Researcher: The target is a response regulator from an unclassified Nitrospira, possibly just one domain of it.

Target sequence: MRILVVEDDERIVAFMKRGLEAEDFTVDVALGTSQALDLINSQGYDLLIIDIYLGPDDGLEFCETLRQHHTHLPIVIMTAKGTLETDRTSKAAGANAYLAKPFAFQDLIETIARLGPEREPHDSVLELRSHPPSTPKTN

Starting binder: ESSKEIIEELLNPIKSVIEEYGYEGARTNLMIFKSMLEYTIRRYFEFGKGLSEEDVEEYLEEVESVIEEAEAAEQ

This is the structural model for those sequences.
């Protein structure tokens, strides 16, 4: 599973990358929306993790922009404040989930498992080979 | 990378953030970093990735000690 983390603080993004890689994800990082868009256009990602506050950039506006071209790409928003209004505005922007800081890493992992493409278990996969067409596979 | 190398690489950012910002300036991010490191340590032990039970105890104590020292120094 390939994940893009978009976060403007180099230490936070580096830490997120290593922690997710320890869970056997493939992780790229972007420090802003321009770099993130370049990566999204050149790589296939299974899930995005986007901080709402990206210095001069707005993570919700970026999510809205991405949704115009990536209808089914799972997007998780990270935010410094968890409010009912933030949850509502994140969903309106096209996010599939949001995590209010501070969040437990287990909550992030569970969110990724819920939203990301299923890993095929060994047995009983024959009935699960039909898949929804929601997973992007093209450049 | 060995499991111990990965855990130590996750510890260094915790120490670095505390050194630069102090506990209060970094508190929210430290809680996330602590949670991530503890999760990784326990998962590596659970899946037999080269951590002994003693290794787990030592790393968890080190994480807690680093954060507690920073918190106490700010008070």
């Amino acid at each position: 599973m390939r994940i893009l983390v978009v976060e403007d603080d180099e230490r936070i993004v580096a830490f997120m990358k290593r922690g997710l890689e320890a869970e056997d994800f493939t992780v790229d990082v972007a420090l802003g929306t321009s770099q993130a868009l370049d990566l999204i256009n050149s790589q296939g990602y299974d899930l995005l993790i986007i901080d709402i506050y990206l210095g001069p950039d707005d993570g919700l506006e970026f999510c809205e922009t991405l949704r115009q071209h990536h209808t089914h790409l799972p997007i998780v928003i990270m935010t410094a404040k968890g409010t009912l209004e933030t949850d509502r505005t994140s969903k309106a922007a096209g996010a599939n989930a949001y995590l209010a800081k501070p969040f437990a890493f287990q909550d992030l992992i569970e969110t990724i498992a819920r939203l990301g493409p299923e890993r095929e278990p060994h047995d009983s996969v024959l009935e699960l080979r039909s898949h929804p067409p929601s997973t992007p596979k093209t450049n | 990378e060995s499991s111990k190398e990965i855990i130590e690489e996750l510890l260094n950012p915790i120490k670095s953030v505390i050194e630069e910002y102090g506990y209060e300036g970094a508190r929210t991010n430290l809680m996330i970093f602590k949670s991530m490191l503890e999760y990784t340590i326990r998962r590596y032990f659970e899946f037999g990735k080269g951590l002994s039970e003693e290794d787990v105890e030592e790393y968890l104590e080190e994480v807690e000690s680093v954060i507690e020292e920073a918190e106490a120094a700010e008070q």

Modeller: Every structure and outcome here comes from prediction, not measurement.

Researcher: The starting binder is our reference. Its F33, in helix 2, rests against the target's I12 and F15. Is predicted binding tighter, looser or the same with F33L?

Modeller: Looser. The mutant has no reliable pose, so its contacts are unknown. Leucine may be too small to cover that hydrophobic patch.

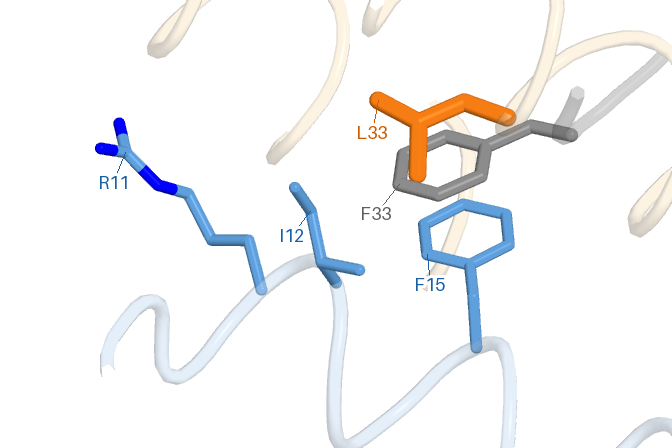
F33L near target R11, I12 and F15, with the old side chain gray, the new one orange and target residues blue. Only one of the repeated predictions is pictured each time, with dashes for its possible hydrogen bonds; only those that persist from model to model count as bonds in the text.

Researcher: Y21W changes a helix 1 residue that grazes target R11, and F33H replaces the ring on target I12 and F15. What's their predicted effect?

Modeller: Negative. Again the pose is uncertain. Polar histidine may suit the patch poorly, though the tryptophan could also be responsible.

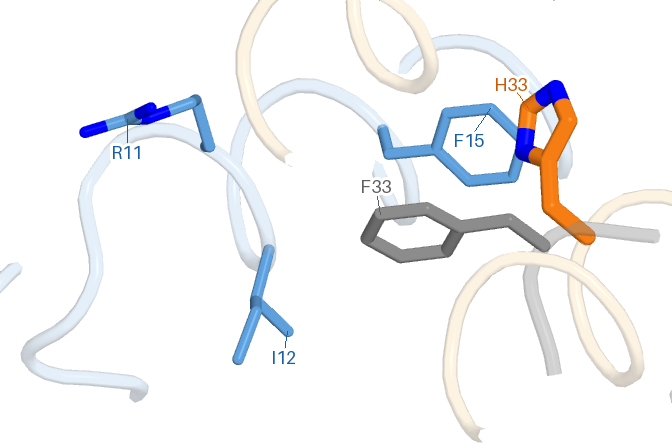
F33H laid onto the earlier pose, with target R11, I12 and F15.

Researcher: Y44, in helix 2, touches target A22 and hydrogen-bonds to its backbone. Does Y44H gain or lose predicted affinity?

Modeller: Neither; it is about unchanged. Histidine loses the packing but keeps the hydrogen bond, which may suffice. The reference keeps tyrosine.

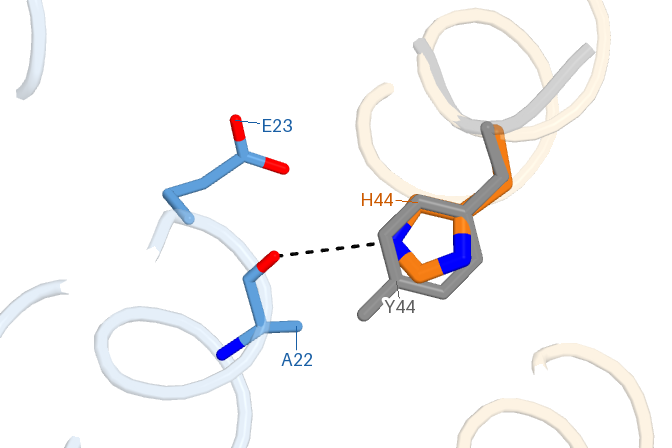
Y44H beside target A22 and E23.

Researcher: F47, in helix 2, has no steady contact with the target. Is F47K expected to bind better or worse than the reference?

Modeller: Better, and it becomes the reference. Lysine forms a salt bridge with target D24, probably putting an idle position to use at an acidic edge. Other contacts shift too: binder Y39 gains a hydrogen bond to target E23, and binder L37 meets target F15.

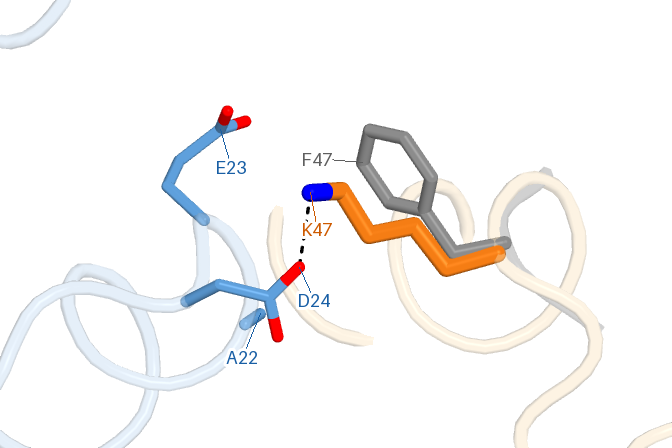
F47K with target A22, E23 and D24, the old binder laid onto the new pose.

Researcher: Binder V17 lies against target R11, and binder Y44 against target A22. Could V17E with Y44L cost some grip?

Modeller: Yes, the modelled grip loosens. The glutamate forms a salt bridge with R11, but the leucine makes no lasting contact, and binder Y39 loses its hydrogen bond. Those losses may outweigh the new charge pair.

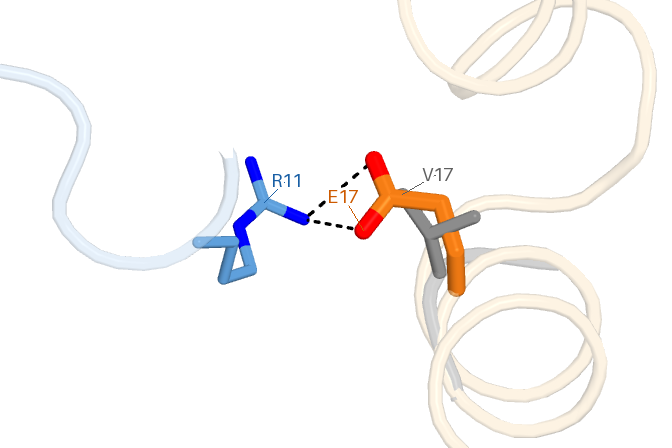
V17E with target R11, the old binder laid onto the new pose.

Researcher: E1, at the binder's tip, forms a salt bridge with target R18. What's E1D likely to do to binding?

Modeller: Likely nothing; predicted binding stays level, and E1 remains. The shorter aspartate drops the bridge, suggesting that this terminal contact contributes little.

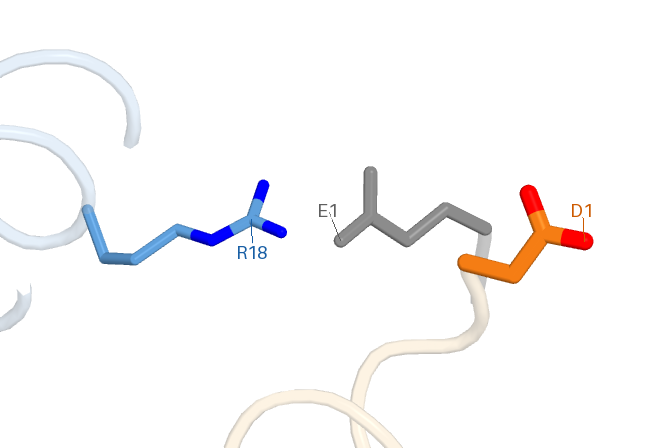
E1D shown with target R18.

Researcher: R43, in helix 2, lies against target E23 and forms a salt bridge with it. What's the verdict on R43N?

Modeller: Looser binding is predicted. Asparagine still hydrogen-bonds to E23, but a short, neutral side chain is probably a poor substitute for the charge pair. Packing elsewhere also rearranges.

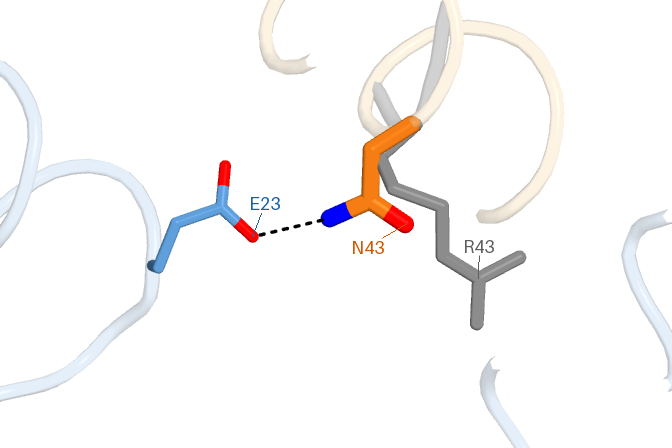
R43N with target E23, the old binder laid onto the new pose.

Researcher: P13, in helix 1, contacts target R11 and F15, while the binder's loop residue K49 pairs with target D24. What's the computed effect of P13L with K49E?

Modeller: Strongly positive, and both join F47K in the reference. Leucine touches the same two residues, while the glutamate gives up the bridge. Replacing proline may steady the helix and improve packing, and binder K47 still serves D24, but neither mutation can be credited alone.

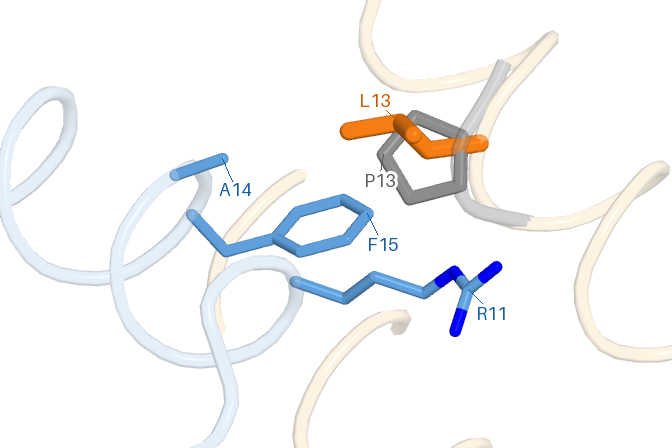
P13L beside target R11, A14 and F15.

Researcher: I14, in helix 1, sits against target F15. Does I14L gain or lose affinity?

Modeller: It loses predicted affinity. Leucine only brushes F15, and binder L10 loses contact with target A14. Since leucine and isoleucine are the same size, shape seems to matter here.

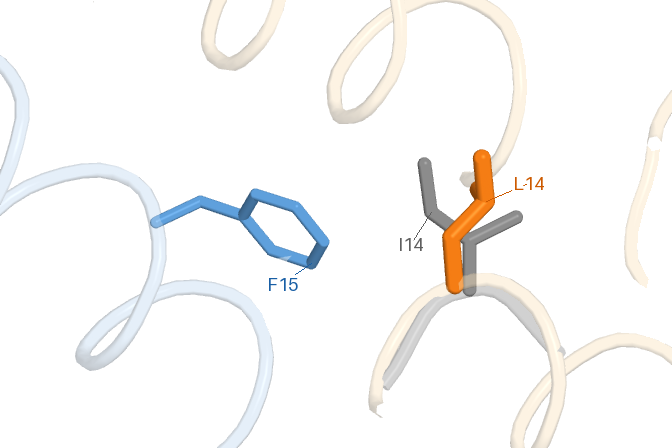
I14L with target F15, the old binder laid onto the new pose.

Researcher: At that same contact with target F15, does I14T leave binding better or worse?

Modeller: Far worse in the prediction. Threonine scarcely reaches the ring. It branches like isoleucine but is smaller and polar, so branching alone appears insufficient.

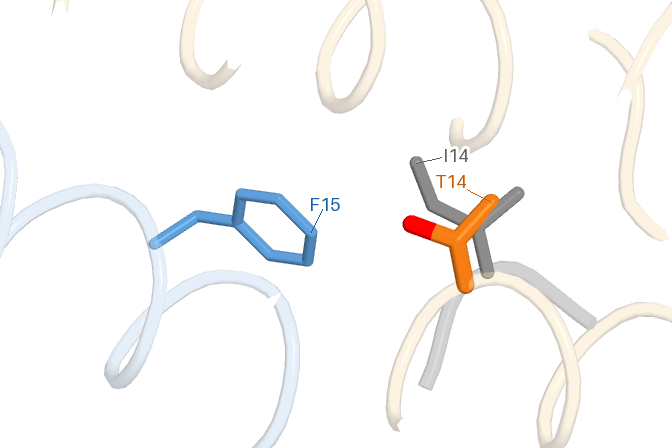
I14T shown with target F15.

Researcher: Binder I14 meets target F15, while binder K47 bonds to target D24 and the backbone of A22. Could I14P with K47Q weaken the grip?

Modeller: Yes, the predicted grip loosens greatly. Proline hardly contacts F15, binder L10 also leaves that ring, and glutamine holds neither of lysine's partners. A disturbed helix and a lost salt bridge could both contribute.

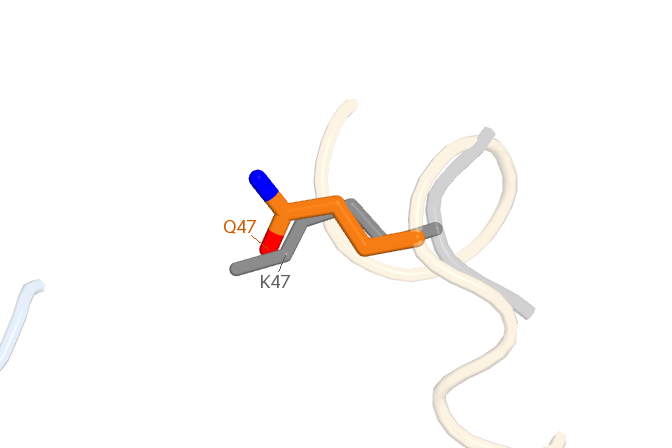
K47Q, the old binder laid onto the new pose, with no target residue near enough to draw.

Researcher: In helix 2, L37 touches target F15, and R43 touches target A22 while pairing with E23. What's L37I with R43K likely to do?

Modeller: Diminish predicted binding sharply. Isoleucine only skims F15, and lysine barely reaches E23. Both swaps look conservative, but these contacts may depend on leucine's shape and arginine's reach. Their shares of the loss can't be separated.

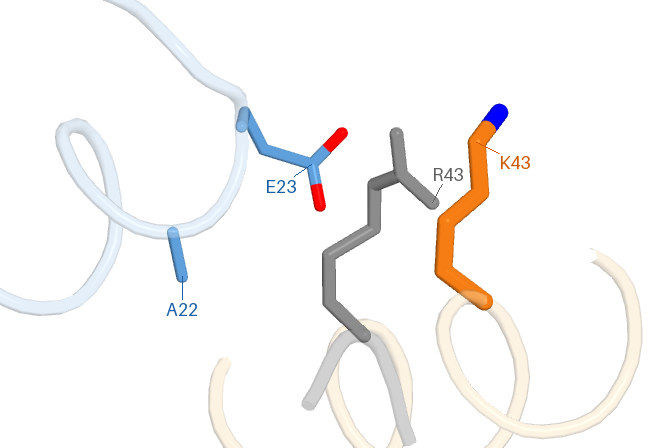
R43K beside target A22 and E23.

Researcher: Also in helix 2, T28 rests on target K101 and P102, and M36 on target F15, M16, F103 and F105. Is T28Y with M36F tighter, looser or the same?

Modeller: Looser, as modelled. Tyrosine retains only a glancing contact with P102, while phenylalanine keeps methionine's partners. The tyrosine may be too bulky beside that target loop, though the phenylalanine could also fit less comfortably.

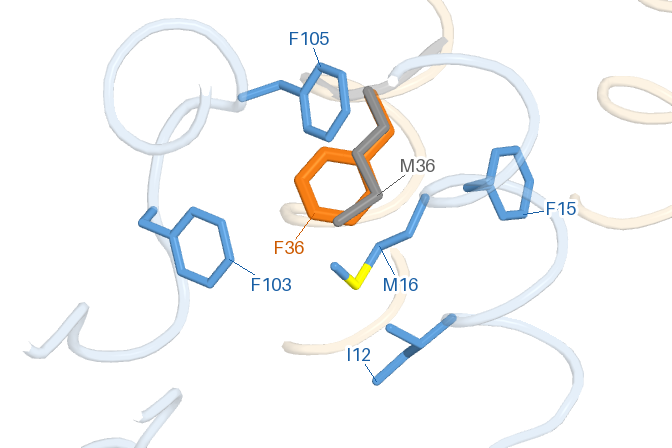
M36F among target I12, F15, M16, F103 and F105.

Researcher: In helix 1, L10 covers target A14, F15 and R18, and I14 shares that F15 ring. What's the predicted effect of L10N with I14M?

Modeller: Strongly negative. Both new residues touch F15, but asparagine loses A14 and R18. A polar residue probably covers this surface poorly, and flexible methionine may pack less firmly than isoleucine.

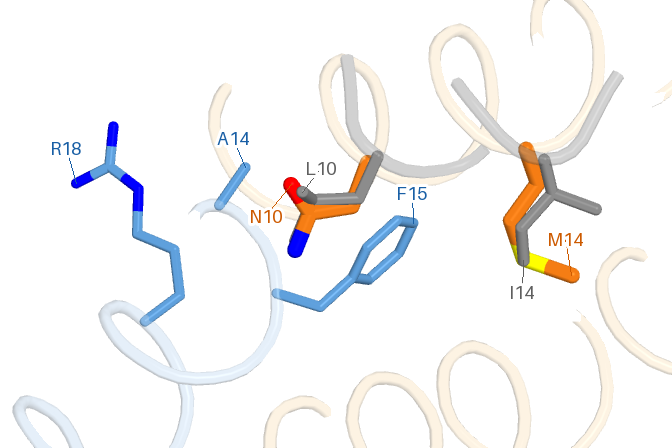
L10N and I14M with target A14, F15 and R18.

Researcher: E20, in helix 1, has no stable target contact in the current reference. Does E20N gain or lose affinity?

Modeller: Neither; computed affinity is about the same. Asparagine finds no steady partner either, which may explain why. The reference keeps E20.

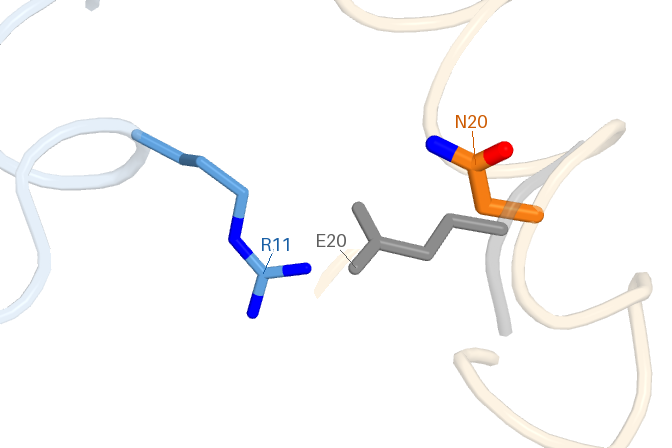
E20N shown with target R11.

Researcher: Binder V17 now only grazes target R11, while binder M36 contacts target F15, M16, F103 and F105. Is V17E with M36T better or worse than the reference?

Modeller: Better in predicted binding, so both are carried forward. Glutamate packs against R11 and forms a salt bridge with it, despite the like charge of target D9 nearby. Threonine keeps only F15 and F105, while binder N29 and S35 gain packing on target I12 and A104, respectively. The bridge may help, or the smaller residue may let helix 2 settle. V17E also appears in the poorer mutant with Y44L, so it isn't a dependable gain in itself.

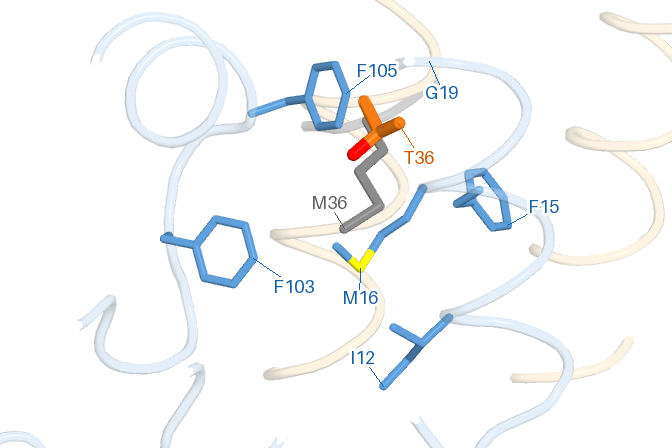
M36T among target I12, F15, M16, G19, F103 and F105.

Researcher: Binder Y39 hydrogen-bonds to target E23 and lies against it, F105 and I109. Binder R43 touches target A22 and pairs with E23. Could Y39K with R43H cost some grip?

Modeller: Yes, the computed grip loosens. Lysine takes over the E23 bridge, touches F105 and hydrogen-bonds to target Q106, but misses I109. Histidine contacts A22 and E23 without a salt bridge. The new polar contacts may not repay the loss of tyrosine's broad ring and arginine's charge.

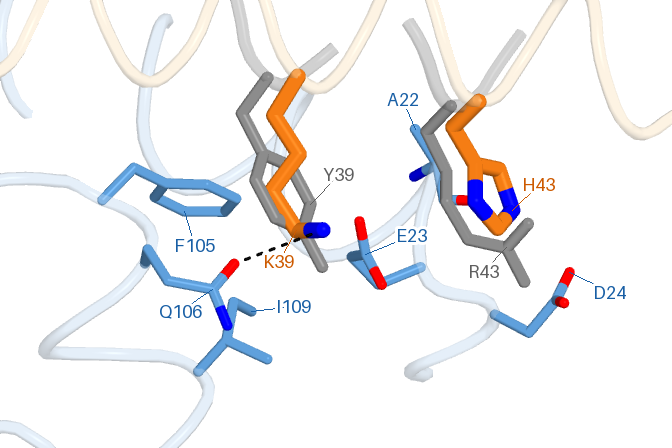
Y39K and R43H with target A22, E23, D24, F105, Q106 and I109.

Researcher: Binder L13 lies against target R11 and F15, and binder K47 bonds to target D24 and the A22 backbone. What's L13K with K47I likely to do?

Modeller: Diminish binding, by the prediction. The new lysine touches target A14 and F15 but leaves R11, perhaps repelled by its positive charge. Isoleucine merely brushes A22 and cannot pair with D24. Either change could account for the loss.

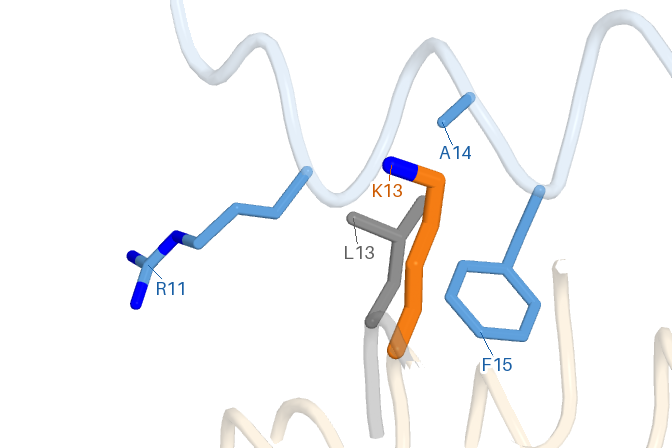
L13K beside target R11, A14 and F15.

Researcher: Which design is best overall?

Modeller: The one carrying P13L, V17E, M36T, F47K and K49E. It is predicted to bind far better than the start, with a confidently modelled interface.

Its sequence: ESSKEIIEELLNLIKSEIEEYGYEGARTNLMIFKSTLEYTIRRYFEKGEGLSEEDVEEYLEEVESVIEEAEAAEQ

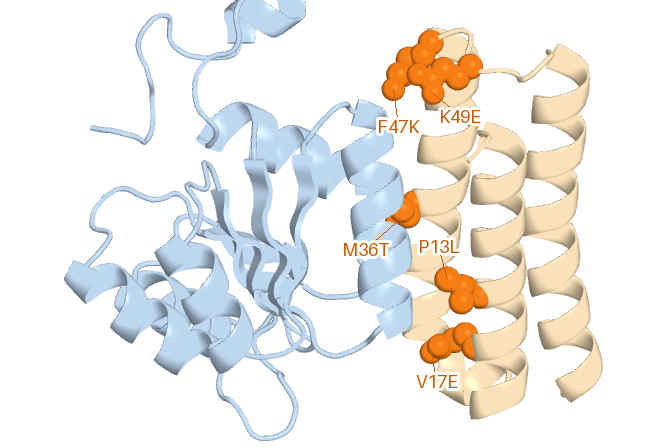
The final complex, with the target pale blue, the binder pale orange and side chains that differ from the start as orange spheres.

Researcher: What does this target want from a binder?

Modeller: The predictions favor well-fitted hydrophobic side chains around target F15: leucine at binder positions 10 and 13, isoleucine at 14, and phenylalanine at 33, which also covers target I12. Binder T28, M31, I32 and S35 follow the target loop from K101 to A104, and binder Y39 lays its ring against target F105 and I109. Position 36 can be as small as threonine, at least alongside V17E.

Around that core, they favor complementary charges. Binder E9 faces target R18, and binder E17 and E20 face target R11. At the acidic edge, binder R43 and K47 pair with target E23 and D24, and single mutations support both choices.

They argue against reshaping binder I14 or making it polar, shrinking F33, and removing the positive charge at 43 or 47. Paired mutations also suggest, less certainly, avoiding proline within helix 1, polar residues at 10 and 13, and a bulky ring at 28.